Designing a nanobody against Helicobacter RuvC

This site on the crossover junction endodeoxyribonuclease RuvC of Helicobacter acinonychis poses a mixed chemical problem. A strand offers backbone groups for hydrogen bonding, while the neighbouring helix presents acidic, nonpolar and basic side chains in close succession.

Target sequence: MHILGIDPGSRKCGYAIISYASNKLSLITAGFINITTTHLQEQILDLIEALDCLLDRYEVHEVAIEDIFFGYNPKSVIKLAQFRGALSLKILERVGNFSEYTPLQVKKALTGNGKAAKEQVAFMVKRLLHITSEIKPLDISDAIAVAIMHAQRLKLY

Starting nanobody: QVQLVESGGGLVQTGDSLRLSCAASGRTSAINIMGWFRQAPGKERELVAAISRSGDSTYYADFAKGRFTISRDNAKNMLYLRMSSLKPEDTAVYYCAAAAYNAALSNKEKFSYWGQGTQVTVSS

A model of the two together, with the target as the first chain:
């Protein structure tokens, strides 16, 4: 089973594809998408182009997305919801499913501490997947963590 | 979608220099990385050089180090490969490539967009 994890952070979207079978995790690929445009319409199109390219190259059965918690500014919340709506639609069209996890859920699942630093999450990701190289930027390790969170949920069911 | 068109190939002599160009069009804002590949007859396509959008990160294959220089002009949507001290072993079809994502934890660059290629022939 191949799980795509997505961390749709501010200007840099982390992605990771892991294999989960017989209680074993392995990394297939991980990376990031730079979103350098500033207008929502262009940002959506650039993200969707990258997702299509990724899904054309890799087989994906399940998708896990790090949920964004509500913003303090209604205008910024509306923009984020529009961005997430487009992301979700593309995933549903290409894969047919997704699950959402809060940053707190992901951090707690990986480290036992919902307020863990990104470096602690990265350490646990490297240990669980036997990654010896440095993970930079840390948005990549966050995306891997989302995928691992989903794999652990599937194990319980 | 992104379209890539190479130019500047041709027949040259050993020791000559040559500059390849690649024009990108379409949704060029989606491009994260660009690169040059080459494929000699009967061989696998191999990475020559790659460059990030900002130009701050470059990669060169061992055979290209010290002889080839990759550069890009984002205002013109152009990618360049300056090749110097050319050898018969450099004879190949050269391809421009682009990717909409950065595969940081992979042994291979994963490029999605490709040009049709331009022939470079280096005679002895």
């Amino acid at each position: 089973m191949h799980i795509l994890g997505i961390d749709p952070g501010s200007r840099k979207c982390g992605y990771a594809i892991i294999s989960y079978a017989s209680n074993k995790l392995s990394l297939i690929t991980a990376g990031f998408i730079n979103i350098t445009t500033t207008h929502l319409q262009e940002q959506i199109l650039d993200l969707i182009e990258a997702l299509d390219c990724l899904l054309d190259r890799y087989e994906v059965h399940e998708v896990a997305i790090e949920d964004i918690f509500f913003g303090y500014n209604p205008k910024s919340v509306i923009k984020l919801a529009q961005f997430r709506g487009a992301l979700s639609l593309k995933i549903l069209e290409r894969v047919g499913n997704f699950s959402e996890y809060t940053p707190l859920q992901v951090k707690k699942a990986l480290t036992g501490n919902g307020k863990a630093a990104k470096e602690q999450v990265a350490f646990m990701v490297k240990r669980l997947l036997h990654i010896t190289s440095e993970i930079k930027p840390l948005d990549i390790s966050d995306a891997i963590a989302v995928a691992i969170m989903h794999a652990q949920r599937l194990k319980l069911y | 979608q992104v379209q890539l068109v190479e130019s500047g190939g041709g027949l040259v002599q050993t020791g000559d220099s040559l500059r390849l160009s690649c024009a990108a069009s379409g949704r060029t804002s989606a491009i994260n990385i660009m690169g040059w590949f080459r494929q000699a007859p009967g061989k696998e396509r191999e990475l020559v050089a790659a460059i990030s959008r900002s130009g701050d990160s470059t990669y060169y294959a061992d055979f290209a180090k010290g002889r080839f220089t990759i550069s890009r002009d984002n205002a013109k949507n152009m990618l360049y490969l300056r090749m110097s001290s050319l050898k018969p072993e450099d004879t190949a079809v050269y391809y421009c490539a682009a990717a909409a994502y950065n595969a940081a934890l992979s042994n291979k660059e994963k490029f999605s967009y490709w040009g049709q290629g331009t022939q470079v022939t280096v005679s002895s």

All structures and shifts in binding described here are computed rather than measured. Numbering is sequential along each chain, not by an antibody scheme, and residues belong to the nanobody unless marked as the target's. Each design is built on and compared with the working design, the best so far.

Design 1. What does p.Asn102Thr + p.Phe111Ile do? In CDR3, Asn102 hydrogen-bonds to the backbone of target Phe32 through both backbone and side chain. The Phe111 backbone bonds to target Arg57.

Result: Computed binding goes down, and no reliable pose emerges. Threonine may be too short to replace asparagine's amide, although either change could be responsible.

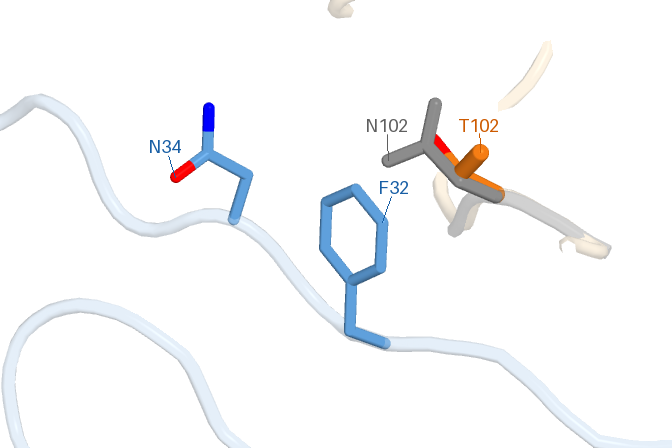
Close-up of p.Asn102Thr, with the old side chain gray, the new one orange, and target Phe32 and Asn34 blue. Throughout, dashed lines are the polar contacts of just the one model drawn; only those that persist from model to model count as bonds in the text.

Design 2. How does p.Asn32Val + p.Ala100Val fare? Asn32 in CDR1 bonds to the backbone of target Asn34, and Ala100 in CDR3 rests against target Ala50.

Result: The modelled interaction gets stronger, and both changes are kept. Val32 only grazes target Asn34, while Val100 spans target Glu49, Ala50 and Cys53. Asn102 gains a backbone bond to target Tyr15. Fuller packing against the helix plausibly outweighs the lost bond, but neither change is tested alone.

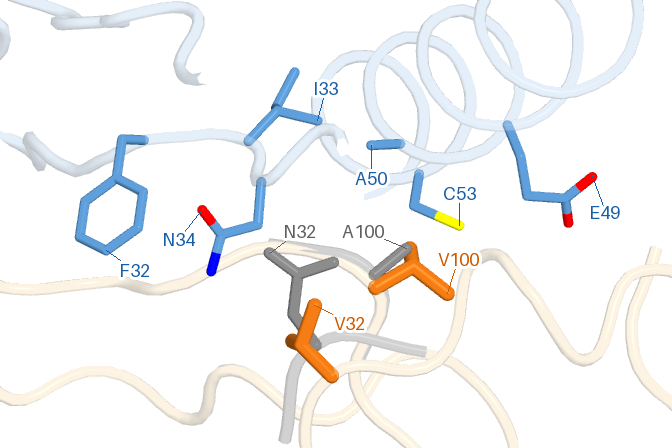
p.Asn32Val + p.Ala100Val with target Asn34, Glu49, Ala50 and Cys53.

Design 3. What follows from p.Ser29Pro + p.Lys108Arg? Ser29 in CDR1 hydrogen-bonds to target Asp46, while Lys108 in CDR3 has no stable contact.

Result: Computed binding goes down sharply. Pro29 merely brushes target Thr36, Thr37 and Asp46, and Arg108 finds no partner. Losing the hydroxyl that donates to the carboxylate is a likely cause.

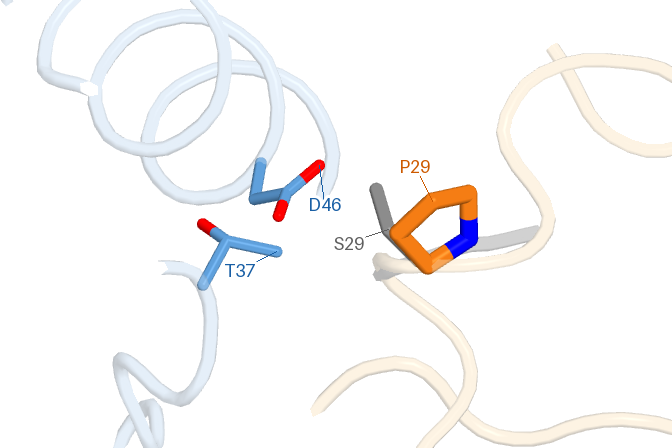
p.Ser29Pro beside target Thr37 and Asp46.

Design 4. What about p.Val100Ala + p.Ala104Pro? Val100 lies against the target helix, and Ala104 in CDR3 pairs backbone to backbone with target Ala30.

Result: The pair is expected to hurt badly, leaving no dependable pose. Alanine offers less packing surface and proline lacks a backbone NH, so both may contribute.

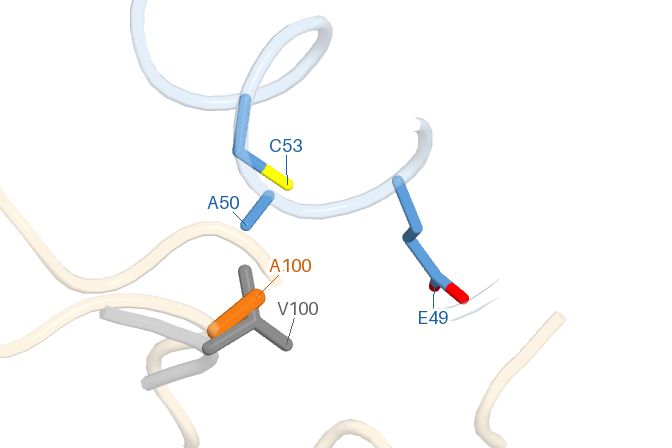
p.Val100Ala with target Glu49, Ala50 and Cys53.

Design 5. What does p.Ala104Asp + p.Ser112Thr do? Ala104 bonds to the target strand, and Ser112 in CDR3 touches target Cys53.

Result: The modelled interaction gets much weaker, and the nanobody's placement is uncertain. A carboxylate may be costly to bury beside the strand, or threonine may crowd the helix.

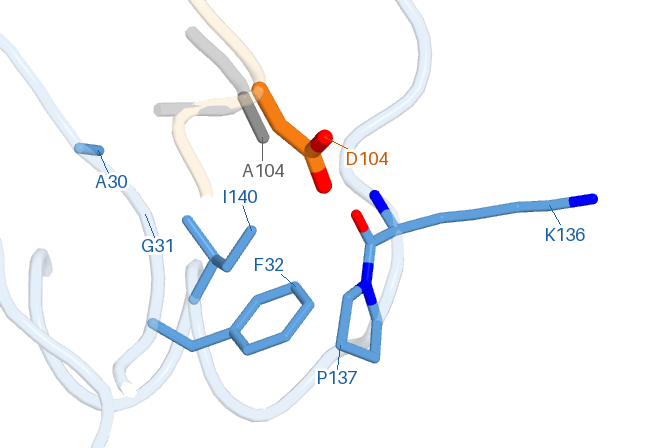
p.Ala104Asp with target Ala30, Phe32 and Ile140.

Design 6. How does p.Arg53His + p.Leu105His compare? Arg53 in CDR2 grazes target Thr36. Leu105 in CDR3 contacts target Leu27, Ala30 and Ile135, pairing with that alanine's backbone.

Result: Computed binding is about level, and the working design stands. His53 has no lasting contact, His105 skims the strand, and Tyr101 loses a bond to target Arg57. The contacts do not explain why this costs so little.

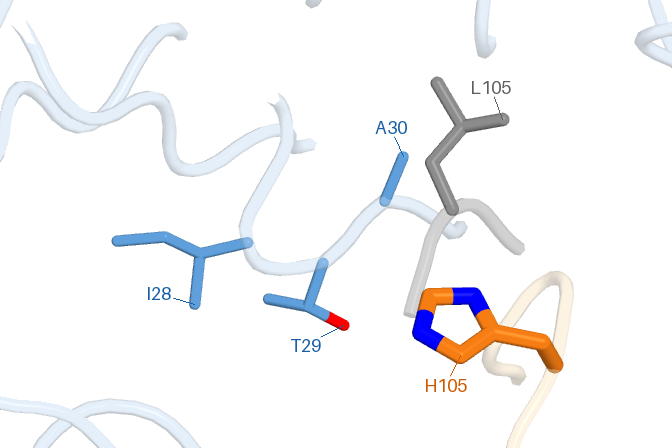
p.Leu105His near target Ile28, Thr29 and Ala30, with the old binder laid onto the new pose.

Design 7. What happens with p.Tyr113Gln? Tyr113 in CDR3 lies against target Glu49 and Cys53 and hydrogen-bonds to the glutamate.

Result: Computed binding goes down steeply, with no trustworthy pose. Glutamine can also donate hydrogen bonds, which suggests that tyrosine's reach and flat ring matter.

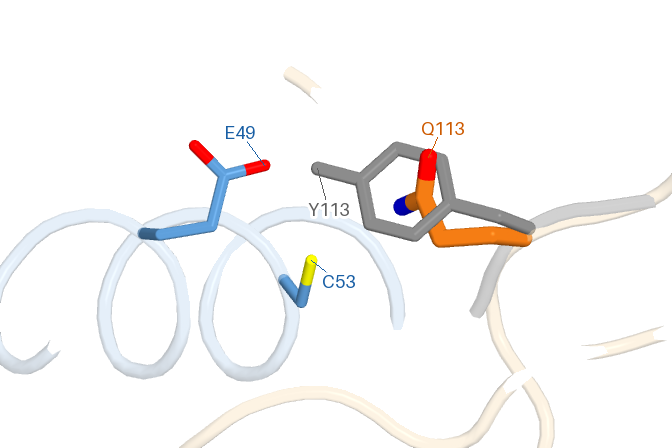
p.Tyr113Gln laid onto the earlier pose, near target Glu49 and Cys53.

Design 8. What comes of p.Arg27Phe + p.Asn102Arg? Arg27 in CDR1 forms a salt bridge with target Asp46 and touches target Leu45 and Glu49. Asn102 bonds to target Tyr15 and Phe32.

Result: These changes are expected to hurt greatly, and no clear pose forms. Removing a charge pair and forcing a long side chain against the strand are both plausible causes.

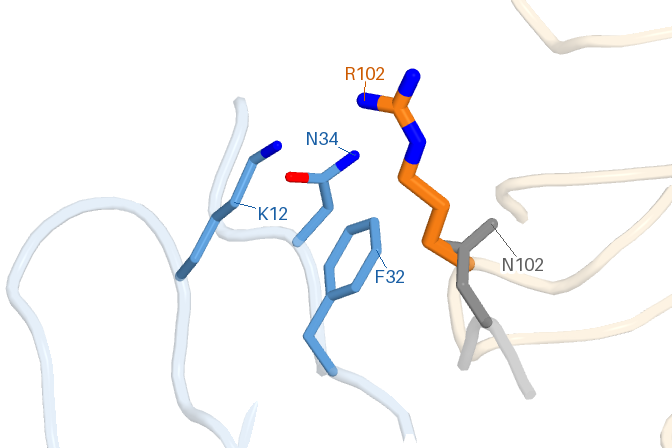
p.Asn102Arg laid onto the earlier pose, near target Lys12, Phe32 and Asn34.

Design 9. How does p.Arg27Leu + p.Val32Trp fare? Arg27 pairs with target Asp46, and Val32 just reaches target Asn34.

Result: The modelled interaction gets far weaker, without a settled pose. Leucine cannot form the salt bridge and tryptophan may be too bulky, but their effects cannot be separated.

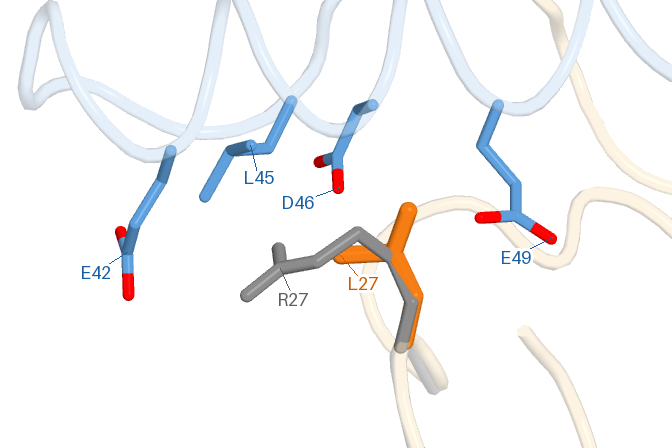
p.Arg27Leu laid onto the earlier pose, near target Leu45, Asp46 and Glu49.

Design 10. What does p.Ser106Trp do? Ser106 in CDR3 sits against target Thr29.

Result: Computed binding goes down. Trp106 reaches target Leu27 and Ala30, but Tyr101 loses its bond to target Arg57. Accommodating the large ring may shift the loop.

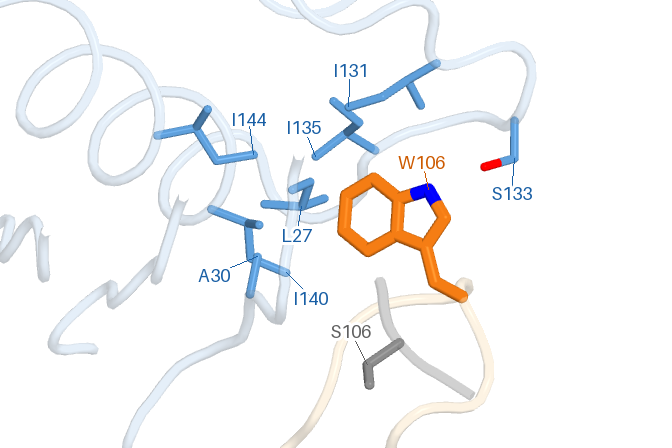
p.Ser106Trp with target Leu27, Ala30 and Ile135.

Design 11. What does p.Val32Gln do? Val32 makes only glancing contact with target Asn34.

Result: Computed binding goes up, and the change is kept. Gln32 lies against target Ile33 and Asn34 and bonds to the latter's backbone. Elsewhere, Asn102 regains its side-chain bond to the strand, while a few helix contacts lapse. A long, polar side chain probably suits this exposed backbone better than valine does.

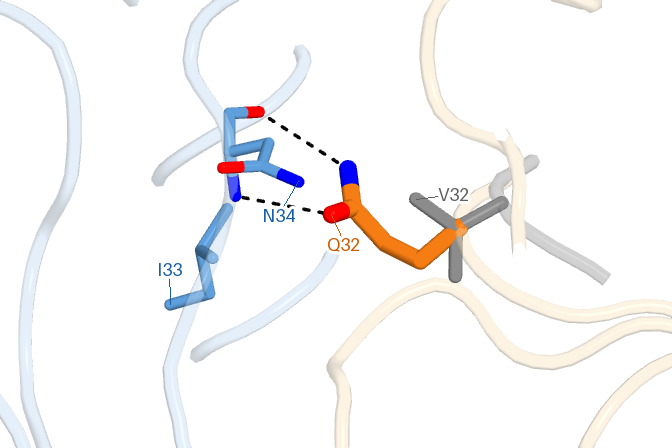
p.Val32Gln beside target Ile33 and Asn34.

Design 12. What follows from p.Arg53Trp + p.Ala104Val? In the working design, Arg53 now rests on target Thr36, and Ala104 has no persistent contact.

Result: The pair is expected to help and is carried forward. Trp53 makes no stable contact, whereas Val104 pairs with the backbone of target Ala30 and nestles against target Gly31, Phe32 and Ile140. That nonpolar fit is the likelier explanation, though it is not isolated.

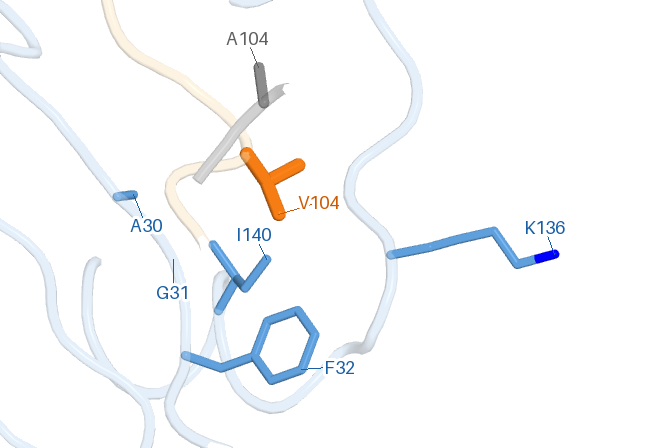
p.Ala104Val with target Ala30, Gly31, Phe32 and Ile140.

Design 13. What about p.Leu105Gln? Leu105 still contacts target Leu27, Ala30 and Ile135.

Result: The modelled interaction is essentially unchanged, and leucine stays. Gln105 only brushes target Thr29. New contacts elsewhere, including a salt bridge from Arg27 to target Glu49, may offset the lost packing.

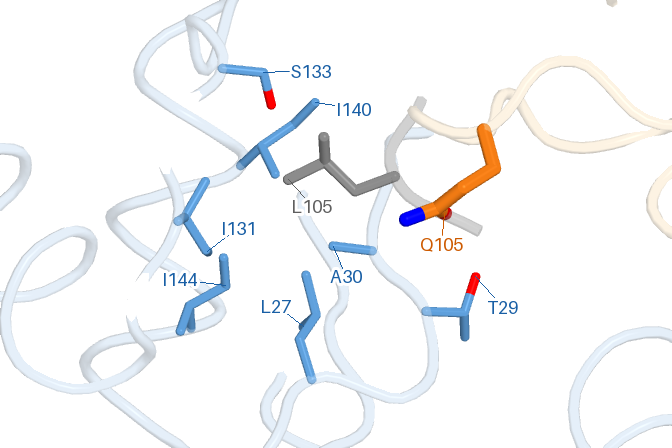
p.Leu105Gln with target Leu27, Thr29 and Ala30.

Design 14. How does p.Arg27Phe + p.Lys110Arg compare? Arg27 touches target Leu45 and pairs with target Asp46, while Lys110 in CDR3 grazes target Arg57.

Result: The modelled interaction gets weaker. Phe27 leans on target Leu45 and Glu49, Arg110 remains marginal, and framework Gln1 loses its backbone bond to target Glu49. Aromatic packing seems a poor substitute for the salt bridge.

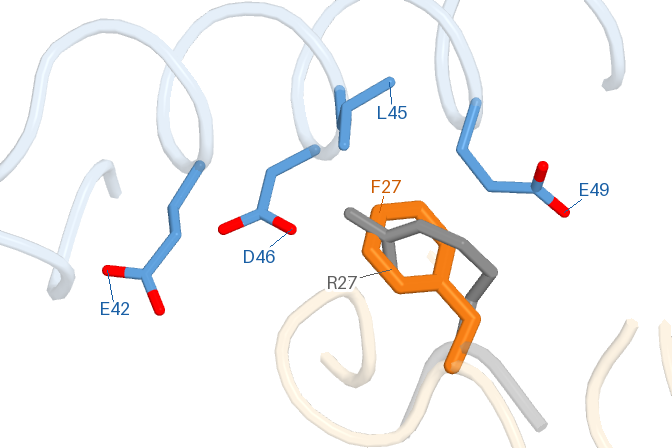
p.Arg27Phe beside target Leu45, Asp46 and Glu49.

Design 15. What happens with p.Tyr101His? Tyr101 in CDR3 sits among target Tyr15, Ile33, Cys53 and Leu54 and again bonds to target Arg57.

Result: The change is expected to hurt. His101 touches target Tyr15, Ala50 and Leu54 but lacks the hydrogen bond. The smaller, more polar ring probably fills this largely nonpolar space less well.

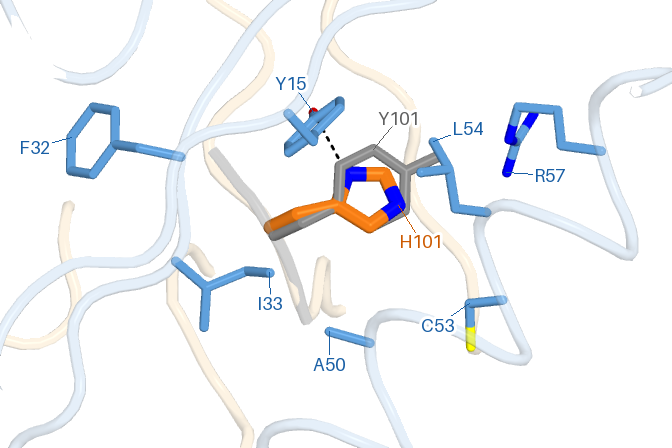
p.Tyr101His among target Tyr15, Ile33, Leu54 and Arg57.

Design 16. What comes of p.Ser29Ala + p.Gln32His? Ser29 bonds to target Asp46, and Gln32 to the backbone of target Asn34.

Result: Computed binding goes down a long way. His32 preserves glutamine's contacts, but Ala29 scarcely meets the target, and nanobody Ala30, Tyr101 and Asn102 also lose contacts. As in design 3, the missing serine hydroxyl is the main suspect.

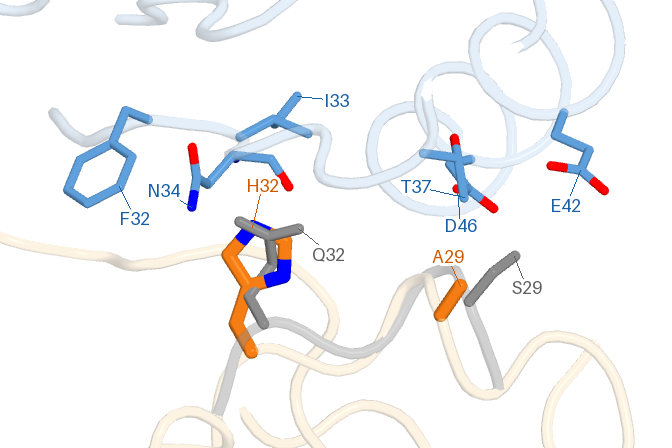
p.Ser29Ala + p.Gln32His with target Ile33, Asn34 and Asp46.

Design 17. How does p.Gln32Asn + p.Val100Ala fare? Gln32 contacts target Ile33 and Asn34, and Val100 covers target Glu49, Ala50 and Cys53.

Result: The modelled interaction gets weaker. Asn32 keeps the backbone bond but misses target Ile33, while Ala100 reaches only target Ala50. Shortening both side chains appears to loosen the fit.

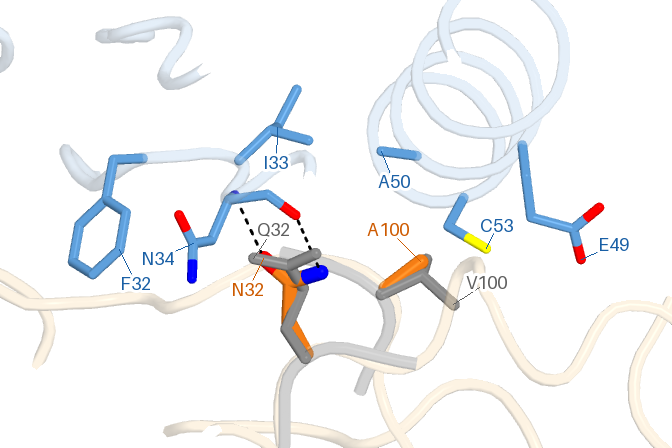
p.Gln32Asn + p.Val100Ala with target Ile33, Asn34, Ala50 and Cys53.

Design 18. What does p.Arg27Thr + p.Ser29Phe do? Both old residues engage target Asp46.

Result: Computed binding goes down heavily, and no convincing pose remains. Removing both the salt bridge and the serine's bond to this aspartate is a likely reason, perhaps compounded by phenylalanine's bulk.

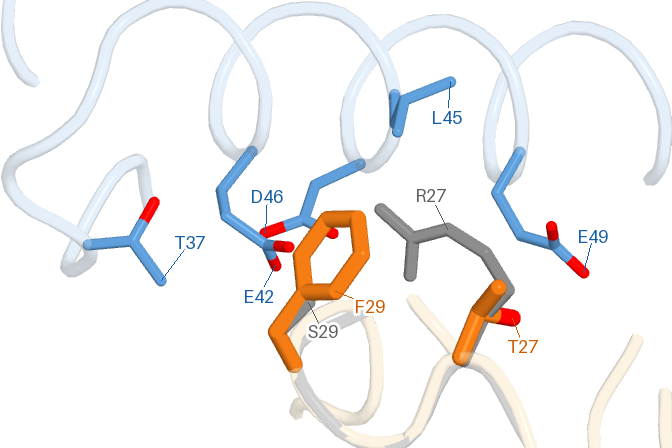
p.Arg27Thr + p.Ser29Phe laid onto the earlier pose, near target Thr37, Leu45 and Asp46.

The best overall is design 12, which differs from the start by p.Asn32Gln + p.Arg53Trp + p.Ala100Val + p.Ala104Val. Its predicted binding is far stronger than the starting nanobody's, and its interface is modelled with confidence.

Final sequence: QVQLVESGGGLVQTGDSLRLSCAASGRTSAIQIMGWFRQAPGKERELVAAISWSGDSTYYADFAKGRFTISRDNAKNMLYLRMSSLKPEDTAVYYCAAAVYNAVLSNKEKFSYWGQGTQVTVSS

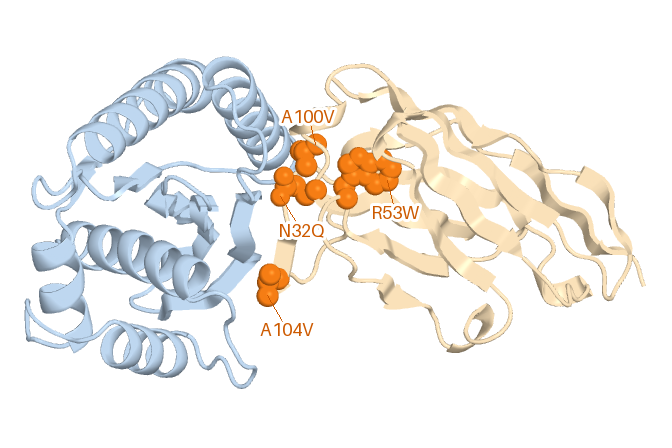
The whole final complex, with the target pale blue, the nanobody pale orange and side chains that differ from the start as orange spheres.

Along the target helix, the predictions favor a positive charge at nanobody position 27 and a small hydrogen-bond donor at 29, both facing target Asp46. They also favor compact nonpolar Val100, with tyrosines at 101 and 113 that combine packing and hydrogen bonding. Along the target strand, they favor the amides of Gln32 and Asn102 for bonding to backbone, and Val104 for modest nonpolar bulk. The evidence is most direct for Gln32, Tyr101 and Tyr113, since the other preferences rest on paired changes.

Position 105 tolerates polar replacements despite leucine's contacts, and Trp53 has no evident interface role. The predictions argue against taking away the partners of target Asp46, shrinking either tyrosine or placing tryptophan at 106, and, less certainly, against replacing Asn102 or putting proline or aspartate at 104.